Side-chain changes in an antibody Fv modelled against a MaoC-like protein

The target was a MaoC-like domain-containing protein from a Candidatus Lokiarchaeota archaeon, and the binder was an antibody Fv.

Target sequence: MNETSFKVENLTVGQELPSYSVKVESKIYRRYNRLIREINPIHLNKSYAQKLGFENIVVAGNFLFTFIPKWILDWIPIPSALKKATVYFENPVYPDEEIIHKGTIQEIEELSGQIKVICEYHVEKGDGTPTSKGKIILNFKK

Starting design: VH: EVQLVESGGGLVQPGGSLRLSCAASGFTLSVYIMHWVRQAPGKGLEWVAAINARSDTTYYADSVKGRFTISADTSKNTAYLQMNSLRAEDTAVYYCSRPLKKYTLGVWGQGTLVTVSS VL: DIQMTQSPSSLSASVGDRVTITCRASQDISDYLAWYQQKPGKAPKLLIYSADTRKSGVPSRFSGSRSGTDFTLTISSLQPEDFATYYCQQSYDITLTFGQGTKVEIK

A model of the two together, with the target as the first chain:
Amino acid sequence: MNETSFKVENLTVGQELPSYSVKVESKIYRRYNRLIREINPIHLNKSYAQKLGFENIVVAGNFLFTFIPKWILDWIPIPSALKKATVYFENPVYPDEEIIHKGTIQEIEELSGQIKVICEYHVEKGDGTPTSKGKIILNFKK
Amino acid sequence: EVQLVESGGGLVQPGGSLRLSCAASGFTLSVYIMHWVRQAPGKGLEWVAAINARSDTTYYADSVKGRFTISADTSKNTAYLQMNSLRAEDTAVYYCSRPLKKYTLGVWGQGTLVTVSS
Amino acid sequence: DIQMTQSPSSLSASVGDRVTITCRASQDISDYLAWYQQKPGKAPKLLIYSADTRKSGVPSRFSGSRSGTDFTLTISSLQPEDFATYYCQQSYDITLTFGQGTKVEIK
């Protein structure tokens, strides 16, 4: 965010969102599992996950999804604008891996004194392996 | 009604210059990344350039980098393609286009012919 | 650059035939693929975007599908107005690329 306030009229269809990279830190993920009282062994037990063909415990989709609001609010610090986000998971993410969020503005619609901005995004590992994708819907008052 | 109208095409000698215009109506040009696409006679479609007028960001195909300049005048709702150092292989119909979504080109003008011939 | 390999380069067909045109991307482009129809002397017209979504006003005989990096345009029952050249285009990256085109001719 610059020193001036955000202006929705500066957005353009086809514009790329600022990229957002984050390391999925094992320590933080284990704390998350404890706080939500995770019981699924695929997220807790390496040997169990390896028997199912995974390299390690698999980071839960709900944890990964928490990065979406962080990403968007870093770009546009207007919490009320973030209306909806969806996700489809493609490949597993393991603890201590880095993931990169990338997106573009697909549509800008003016509806009854509001401006609706539809973004599409994907998430990938450092080597380009896709991990998830989805949509983000933002609404702004005119 | 959403419309794009190209103009400025014509016959020019190699090494010459032309400026193409793309007048937009029925929408605000700067909301969209605007594109130029060309088609040589009997050939396929080739992307040429794009502009995000709000961020002043421009993009060019390798074949035209350094010779062509895309620009926009938002007060006139018009995009431009300045073509310098023209070559015979630049002979084509030039279309401007506006996306429907992202980089999918939903609105096209009728095109303007550029002929580069000695 | 993302290369789009389109086949066939031409085909001959009769009214009522089912026509299939294929486009392959040189890398994963998700579903960011568009199909255009172009008649002689006219600008291209968008038919399909997002691999399988028809643009408003496009007849239901046109359909698109995706399998990995392979994309297909199908015309279920060819009509006289469908004789044209068809192009695929990746809409994944700002440096747009098109297939070389498929000319559909009257048999």

The site combined a helical turn and loop, from Val8 to Gly14, with strand residues including Thr104 to Ile108, Glu110, Ile115, Glu120 and Lys135. Numbering is sequential along each chain rather than by an antibody scheme. Binder residues are labelled heavy or light, and all others belong to the target. Each candidate was compared with the parent sequence, the best design up to that point. All structures and outcomes were computed from models of the interface, and none was measured.

1. The first candidate combined heavy V31F in CDR-H1 with heavy K102R in CDR-H3. The valine had made a backbone-to-backbone hydrogen bond with Val13, and the lysine had rested on Thr104 and Gln106. The pair was predicted to bind worse and was dropped. No reliable pose emerged, so the contacts could not explain the result.

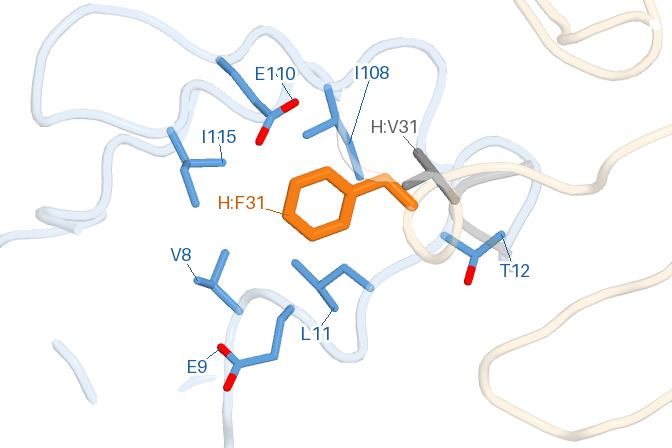
Heavy V31F near target Glu9, Ile108, Glu110 and Ile115, with the old side chain gray, the new one orange and target residues blue. Dashes in these pictures mark polar contacts in a single prediction; the discussion ignores those that don't recur across predictions.

2. Heavy I33P replaced an isoleucine that lay against Gly14 and shared a backbone hydrogen bond with Val13. Predicted binding was worse, and the starting design was retained. The placement was uncertain, but proline lacks an amide hydrogen and may have forfeited that bond.

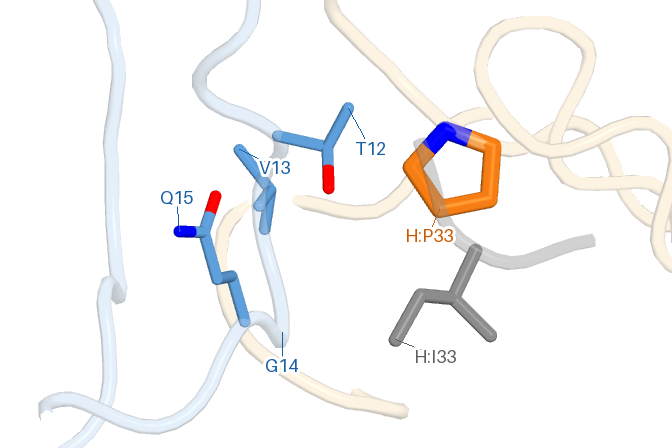
Heavy I33P beside target Thr12, Val13 and Gly14.

3. Heavy V31F and I33P, both at positions bonded to the Val13 backbone, were next joined by heavy Y103F, where tyrosine had contacted Gly14 and hydrogen-bonded to its backbone. This candidate was predicted to bind better and became the parent sequence. Heavy Phe31 kept its backbone bond and packed against Glu9, Ile108, Glu110 and Ile115, heavy Pro33 rested on Val13, and heavy Phe103 stayed on Gly14 without the hydrogen bond. Heavy Thr28 gained bonds to Glu110, while heavy Arg54 lost contact with Glu9 and Leu11. The added nonpolar packing plausibly helped, although no change could be credited alone.

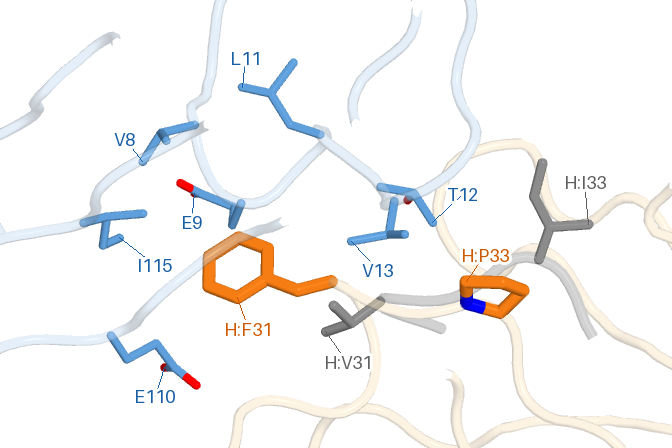
Heavy V31F and I33P near target Glu9, Val13, Glu110 and Ile115.

4. Heavy F31L and P33V replaced the ring beside Ile108 and Ile115 and the proline on Val13, while light K55Q altered a CDR-L2 residue with no stable target contact. The prediction was for far worse binding, and the changes were discarded. Without a dependable pose, disrupted CDR-H1 packing remained only a conjecture.

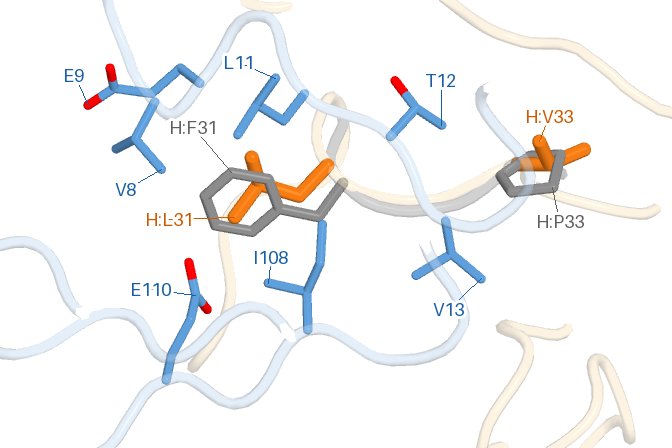
Heavy F31L and P33V near target Glu9, Val13 and Ile108.

5. Heavy S30W put tryptophan in place of a serine whose backbone hydrogen-bonded to Thr12. It was predicted to bind far worse and was not kept. The complex could not be placed with confidence; a bulky indole may have been hard to accommodate so near the target.

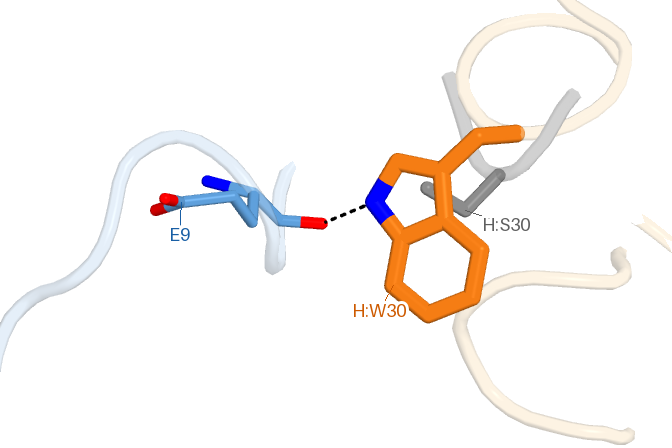
Heavy S30W beside target Glu9.

6. Heavy F31Y and Y32F moved a hydroxyl between neighbouring rings. The phenylalanine had packed beside Ile108 and Ile115, while the tyrosine had contacted Val13 and hydrogen-bonded to the Ile108 backbone. Predicted binding was better, and both changes were carried forward. Heavy Tyr31 preserved the packing and added a backbone bond to Thr12. Heavy Phe32 stayed on Val13 without the Ile108 bond, which therefore appeared dispensable.

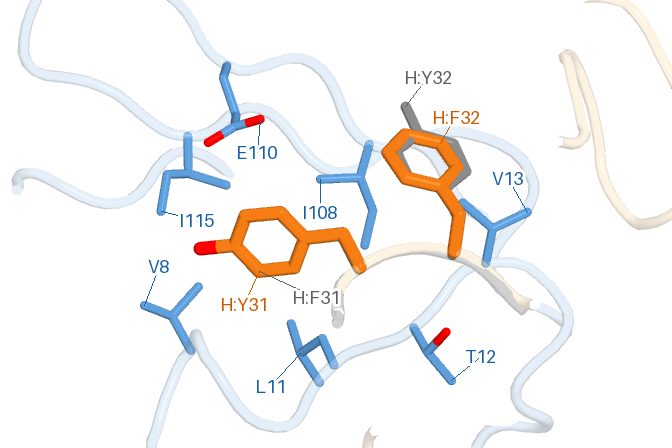
Heavy F31Y and Y32F near target Thr12, Val13, Ile108 and Ile115.

7. Heavy F32N replaced the ring on Val13, and heavy N52Y enlarged a CDR-H2 residue that now only grazed Thr12. Together they were predicted to bind far worse and were rejected. No trustworthy pose was found, leaving both lost nonpolar cover and crowding as possible causes.

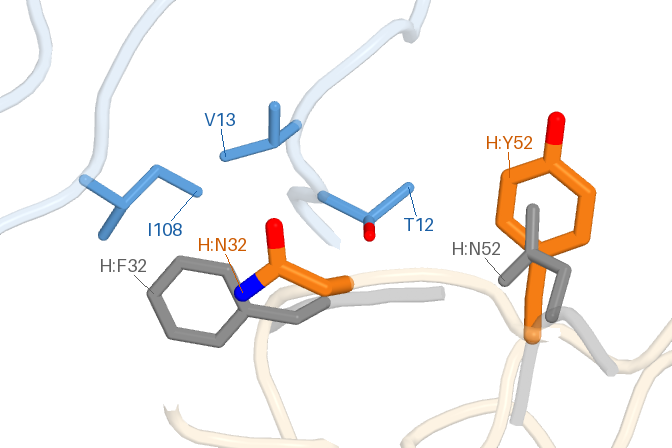
Heavy F32N and N52Y near target Thr12, Val13 and Ile108.

8. This candidate carried heavy P33L, R54N and L100I. The proline had rested on Val13, the arginine had contacted Thr12 and hydrogen-bonded to the Asn10 backbone, and the leucine had brushed Gln106 and Glu107. It was predicted to bind worse, so the parent sequence stood. Heavy Asn54 bonded to Thr12 and the backbones of Glu9 and Asn10, while heavy Ile100 remained peripheral. Heavy Leu33 sat on Thr12 instead of Val13, and heavy Phe103 left Gly14, losses that may have outweighed the new bonds.

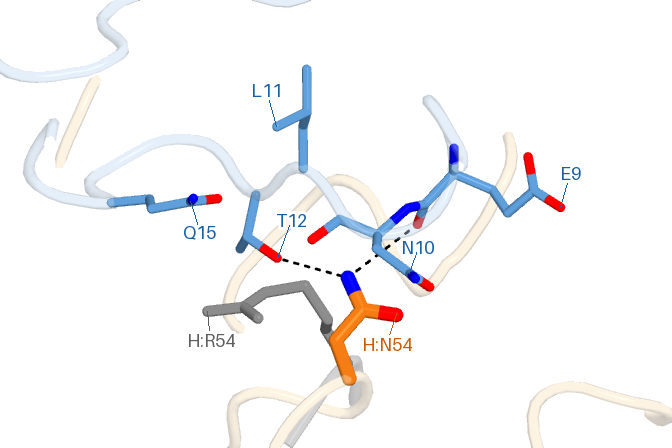
Heavy R54N near target Glu9, Asn10 and Thr12.

9. Heavy Y31L exchanged the ring beside Ile108 and Ile115 for a branched chain, and heavy L100M altered the residue skirting Gln106 and Glu107. Worse binding was predicted, and neither was adopted. Heavy Leu31 kept its backbone bonds but fell short of Ile115, while heavy Met100 scarcely met Gln106. The Glu120 salt bridge passed from heavy Lys101 to heavy Lys102, which lost its backbone bond with Gln106. Either the shorter reach or this rearrangement could have been responsible.

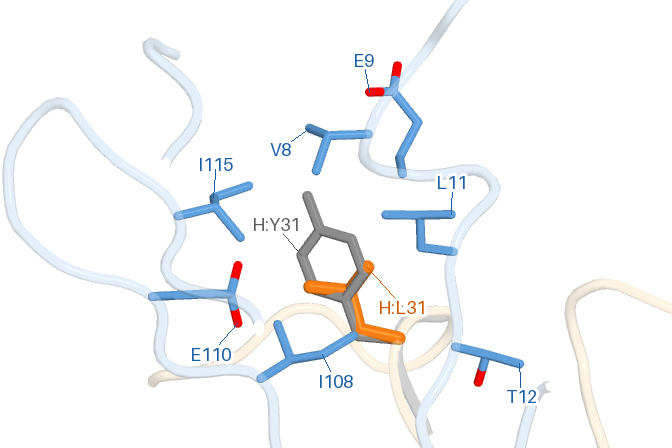
Heavy Y31L near target Glu9, Ile108, Glu110 and Ile115.

10. Heavy F32W enlarged the ring lying on Val13. This candidate was predicted to bind worse and was set aside. Tryptophan still packed on Val13 and found no new partner, so the contacts did not explain the decline.

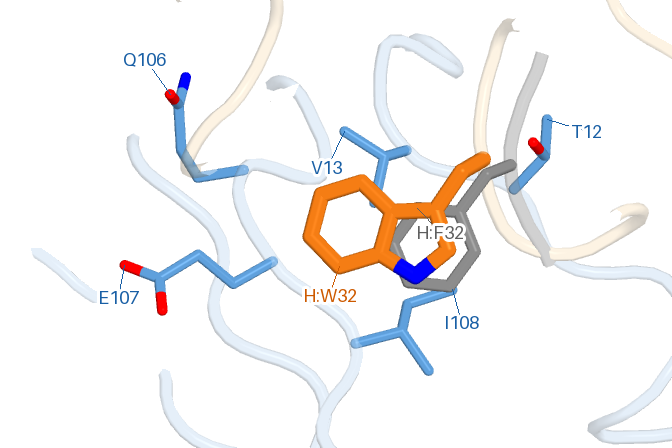
Heavy F32W near target Val13, Glu107 and Ile108.

11. Heavy P33N and N52S replaced the proline on Val13 and the asparagine at the edge of Thr12. Binding was predicted to be far worse, and the parent sequence was unchanged. Although the pose was unreliable, a polar, more flexible residue may have suited Val13 less well than proline.

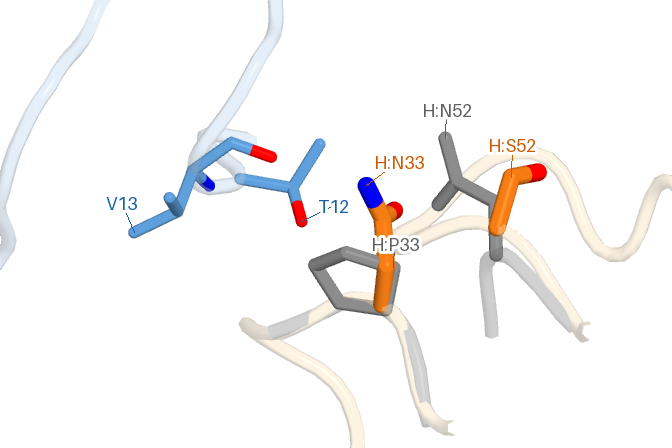
Heavy P33N and N52S, overlaid on the earlier design's pose, near target Thr12 and Val13.

12. Heavy Y31F removed the hydroxyl from the ring packed against Glu9, Ile108, Glu110 and Ile115. It was predicted to bind better and became the parent sequence. The contacts were unchanged, but the hydroxyl may have been costly to bury without a partner. Since this design differed from candidate 3 only by heavy Y32F, that change also appeared favourable in itself.

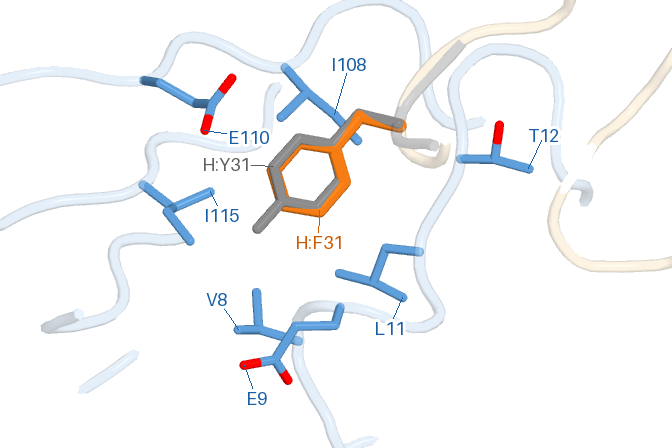
Heavy Y31F near target Glu9, Ile108, Glu110 and Ile115.

13. Heavy S30T altered the serine bonded to Thr12. Alongside it, heavy K101T replaced a lysine that lay along Gln106 and Glu107 and formed a salt bridge with Glu120, close to the like-charged Lys135. The candidate was predicted to bind far worse and was dropped. Heavy Thr30 added a bond to the Glu9 backbone, but heavy Thr101 touched only Glu107, and heavy Phe103 left Gly14. Losing the salt bridge probably contributed.

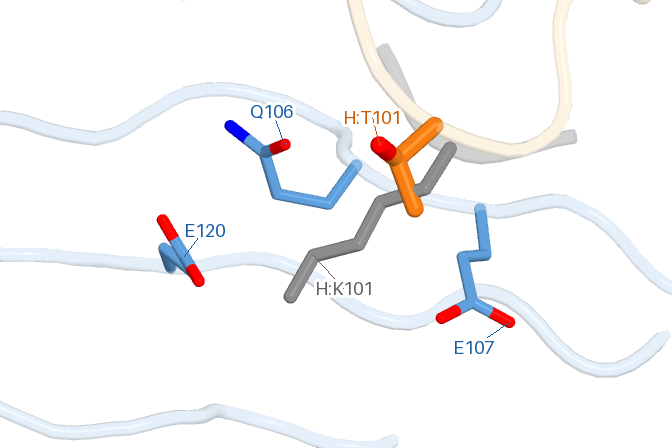
Heavy K101T near target Gln106, Glu107 and Glu120.

14. Heavy S30G, K101R and K102R replaced, respectively, the serine bonded to Thr12, the lysine paired with Glu120 and the lysine lying on Thr104 and Gln106. Predicted binding was about the same, and the parent sequence was retained. Heavy Arg101 formed salt bridges with Glu107 and Glu120, heavy Arg102 traded Thr104 for Gly14, and heavy Gly30 lost the Thr12 bond. Gains and losses may have cancelled.

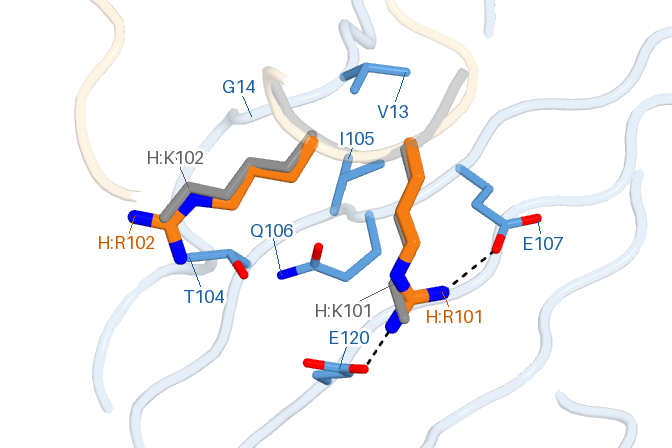
Heavy K101R and K102R near target Gly14, Gln106, Glu107 and Glu120.

15. Heavy R54N was paired with heavy K102H. The arginine had rested on Asn10, while the lysine had contacted Thr104 and shared a backbone bond with Gln106. The pair was predicted to bind better and was carried forward. Heavy Asn54 hydrogen-bonded to Thr12 and the Asn10 backbone, and heavy His102 kept the bond and packing at Gln106 but not Thr104. The short amide seemed suited to this polar turn, though its contribution was not isolated.

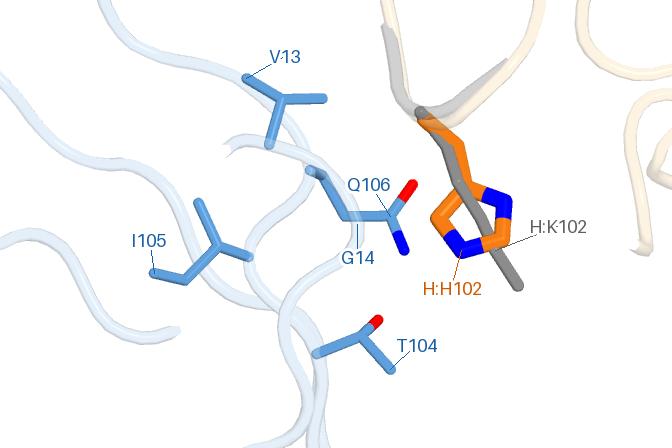
Heavy K102H near target Gly14, Thr104 and Gln106.

16. Heavy P33V and K101N replaced the proline on Val13 and the lysine bridging to Glu120. Far worse binding was predicted, and both were rejected. The new residues made only glancing contact, the salt bridge disappeared, and heavy His102 and light Tyr32 lost their bonds to Gln106. Both heavy-chain loops appeared to have loosened their hold.

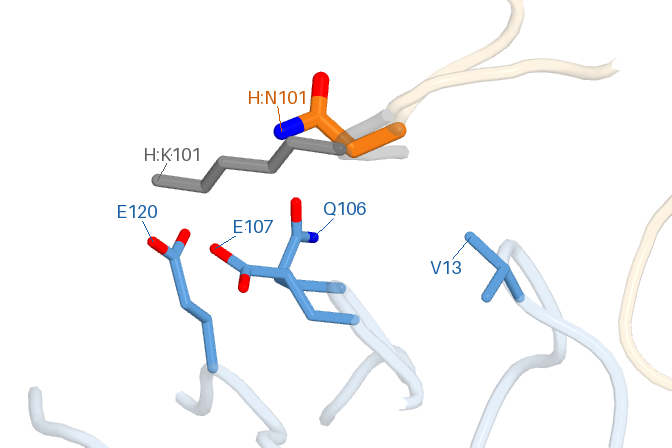
Heavy K101N near target Gln106, Glu107 and Glu120.

Candidate 15 was the best design overall and was predicted to bind far better than the start, with a confidently modelled interface. It carried heavy V31F, Y32F, I33P, R54N, K102H and Y103F.

Final design: VH: EVQLVESGGGLVQPGGSLRLSCAASGFTLSFFPMHWVRQAPGKGLEWVAAINANSDTTYYADSVKGRFTISADTSKNTAYLQMNSLRAEDTAVYYCSRPLKHFTLGVWGQGTLVTVSS VL: DIQMTQSPSSLSASVGDRVTITCRASQDISDYLAWYQQKPGKAPKLLIYSADTRKSGVPSRFSGSRSGTDFTLTISSLQPEDFATYYCQQSYDITLTFGQGTKVEIK

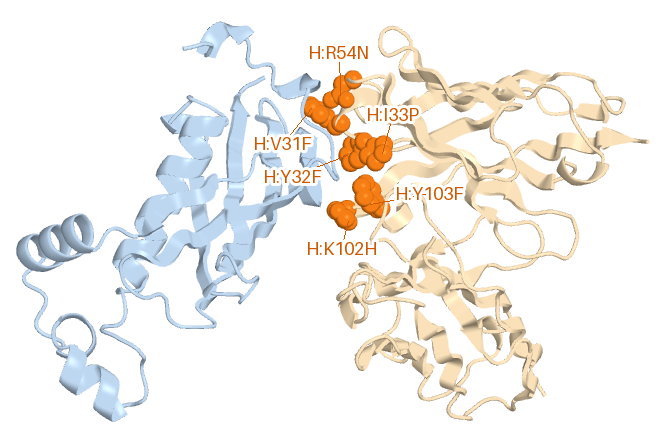
The whole final complex, with the target pale blue, the binder pale orange and side chains that differ from the start as orange spheres.

The predictions favoured nonpolar rings in CDR-H1: phenylalanine at heavy 31 to reach Ile108 and Ile115, and phenylalanine at heavy 32 with proline at heavy 33 to cover Val13. Proline helped only in company, having fared worse alone in the starting design. In CDR-H3 they favoured a long, positive side chain at heavy 101 facing Glu120, a backbone bond from heavy 102 to Gln106, and phenylalanine at heavy 103 on Gly14. Small polar residues at heavy 28, 30 and 54 supplied hydrogen bonds to Glu110 and the stretch from Glu9 to Thr12. The models argued against tryptophan at heavy 30 or 32 and ring hydroxyls at heavy 31 or 32. Less certainly, because these changes came in combinations, they also disfavoured leucine at heavy 31, replacing the established heavy Pro33, and short, neutral residues at heavy 101.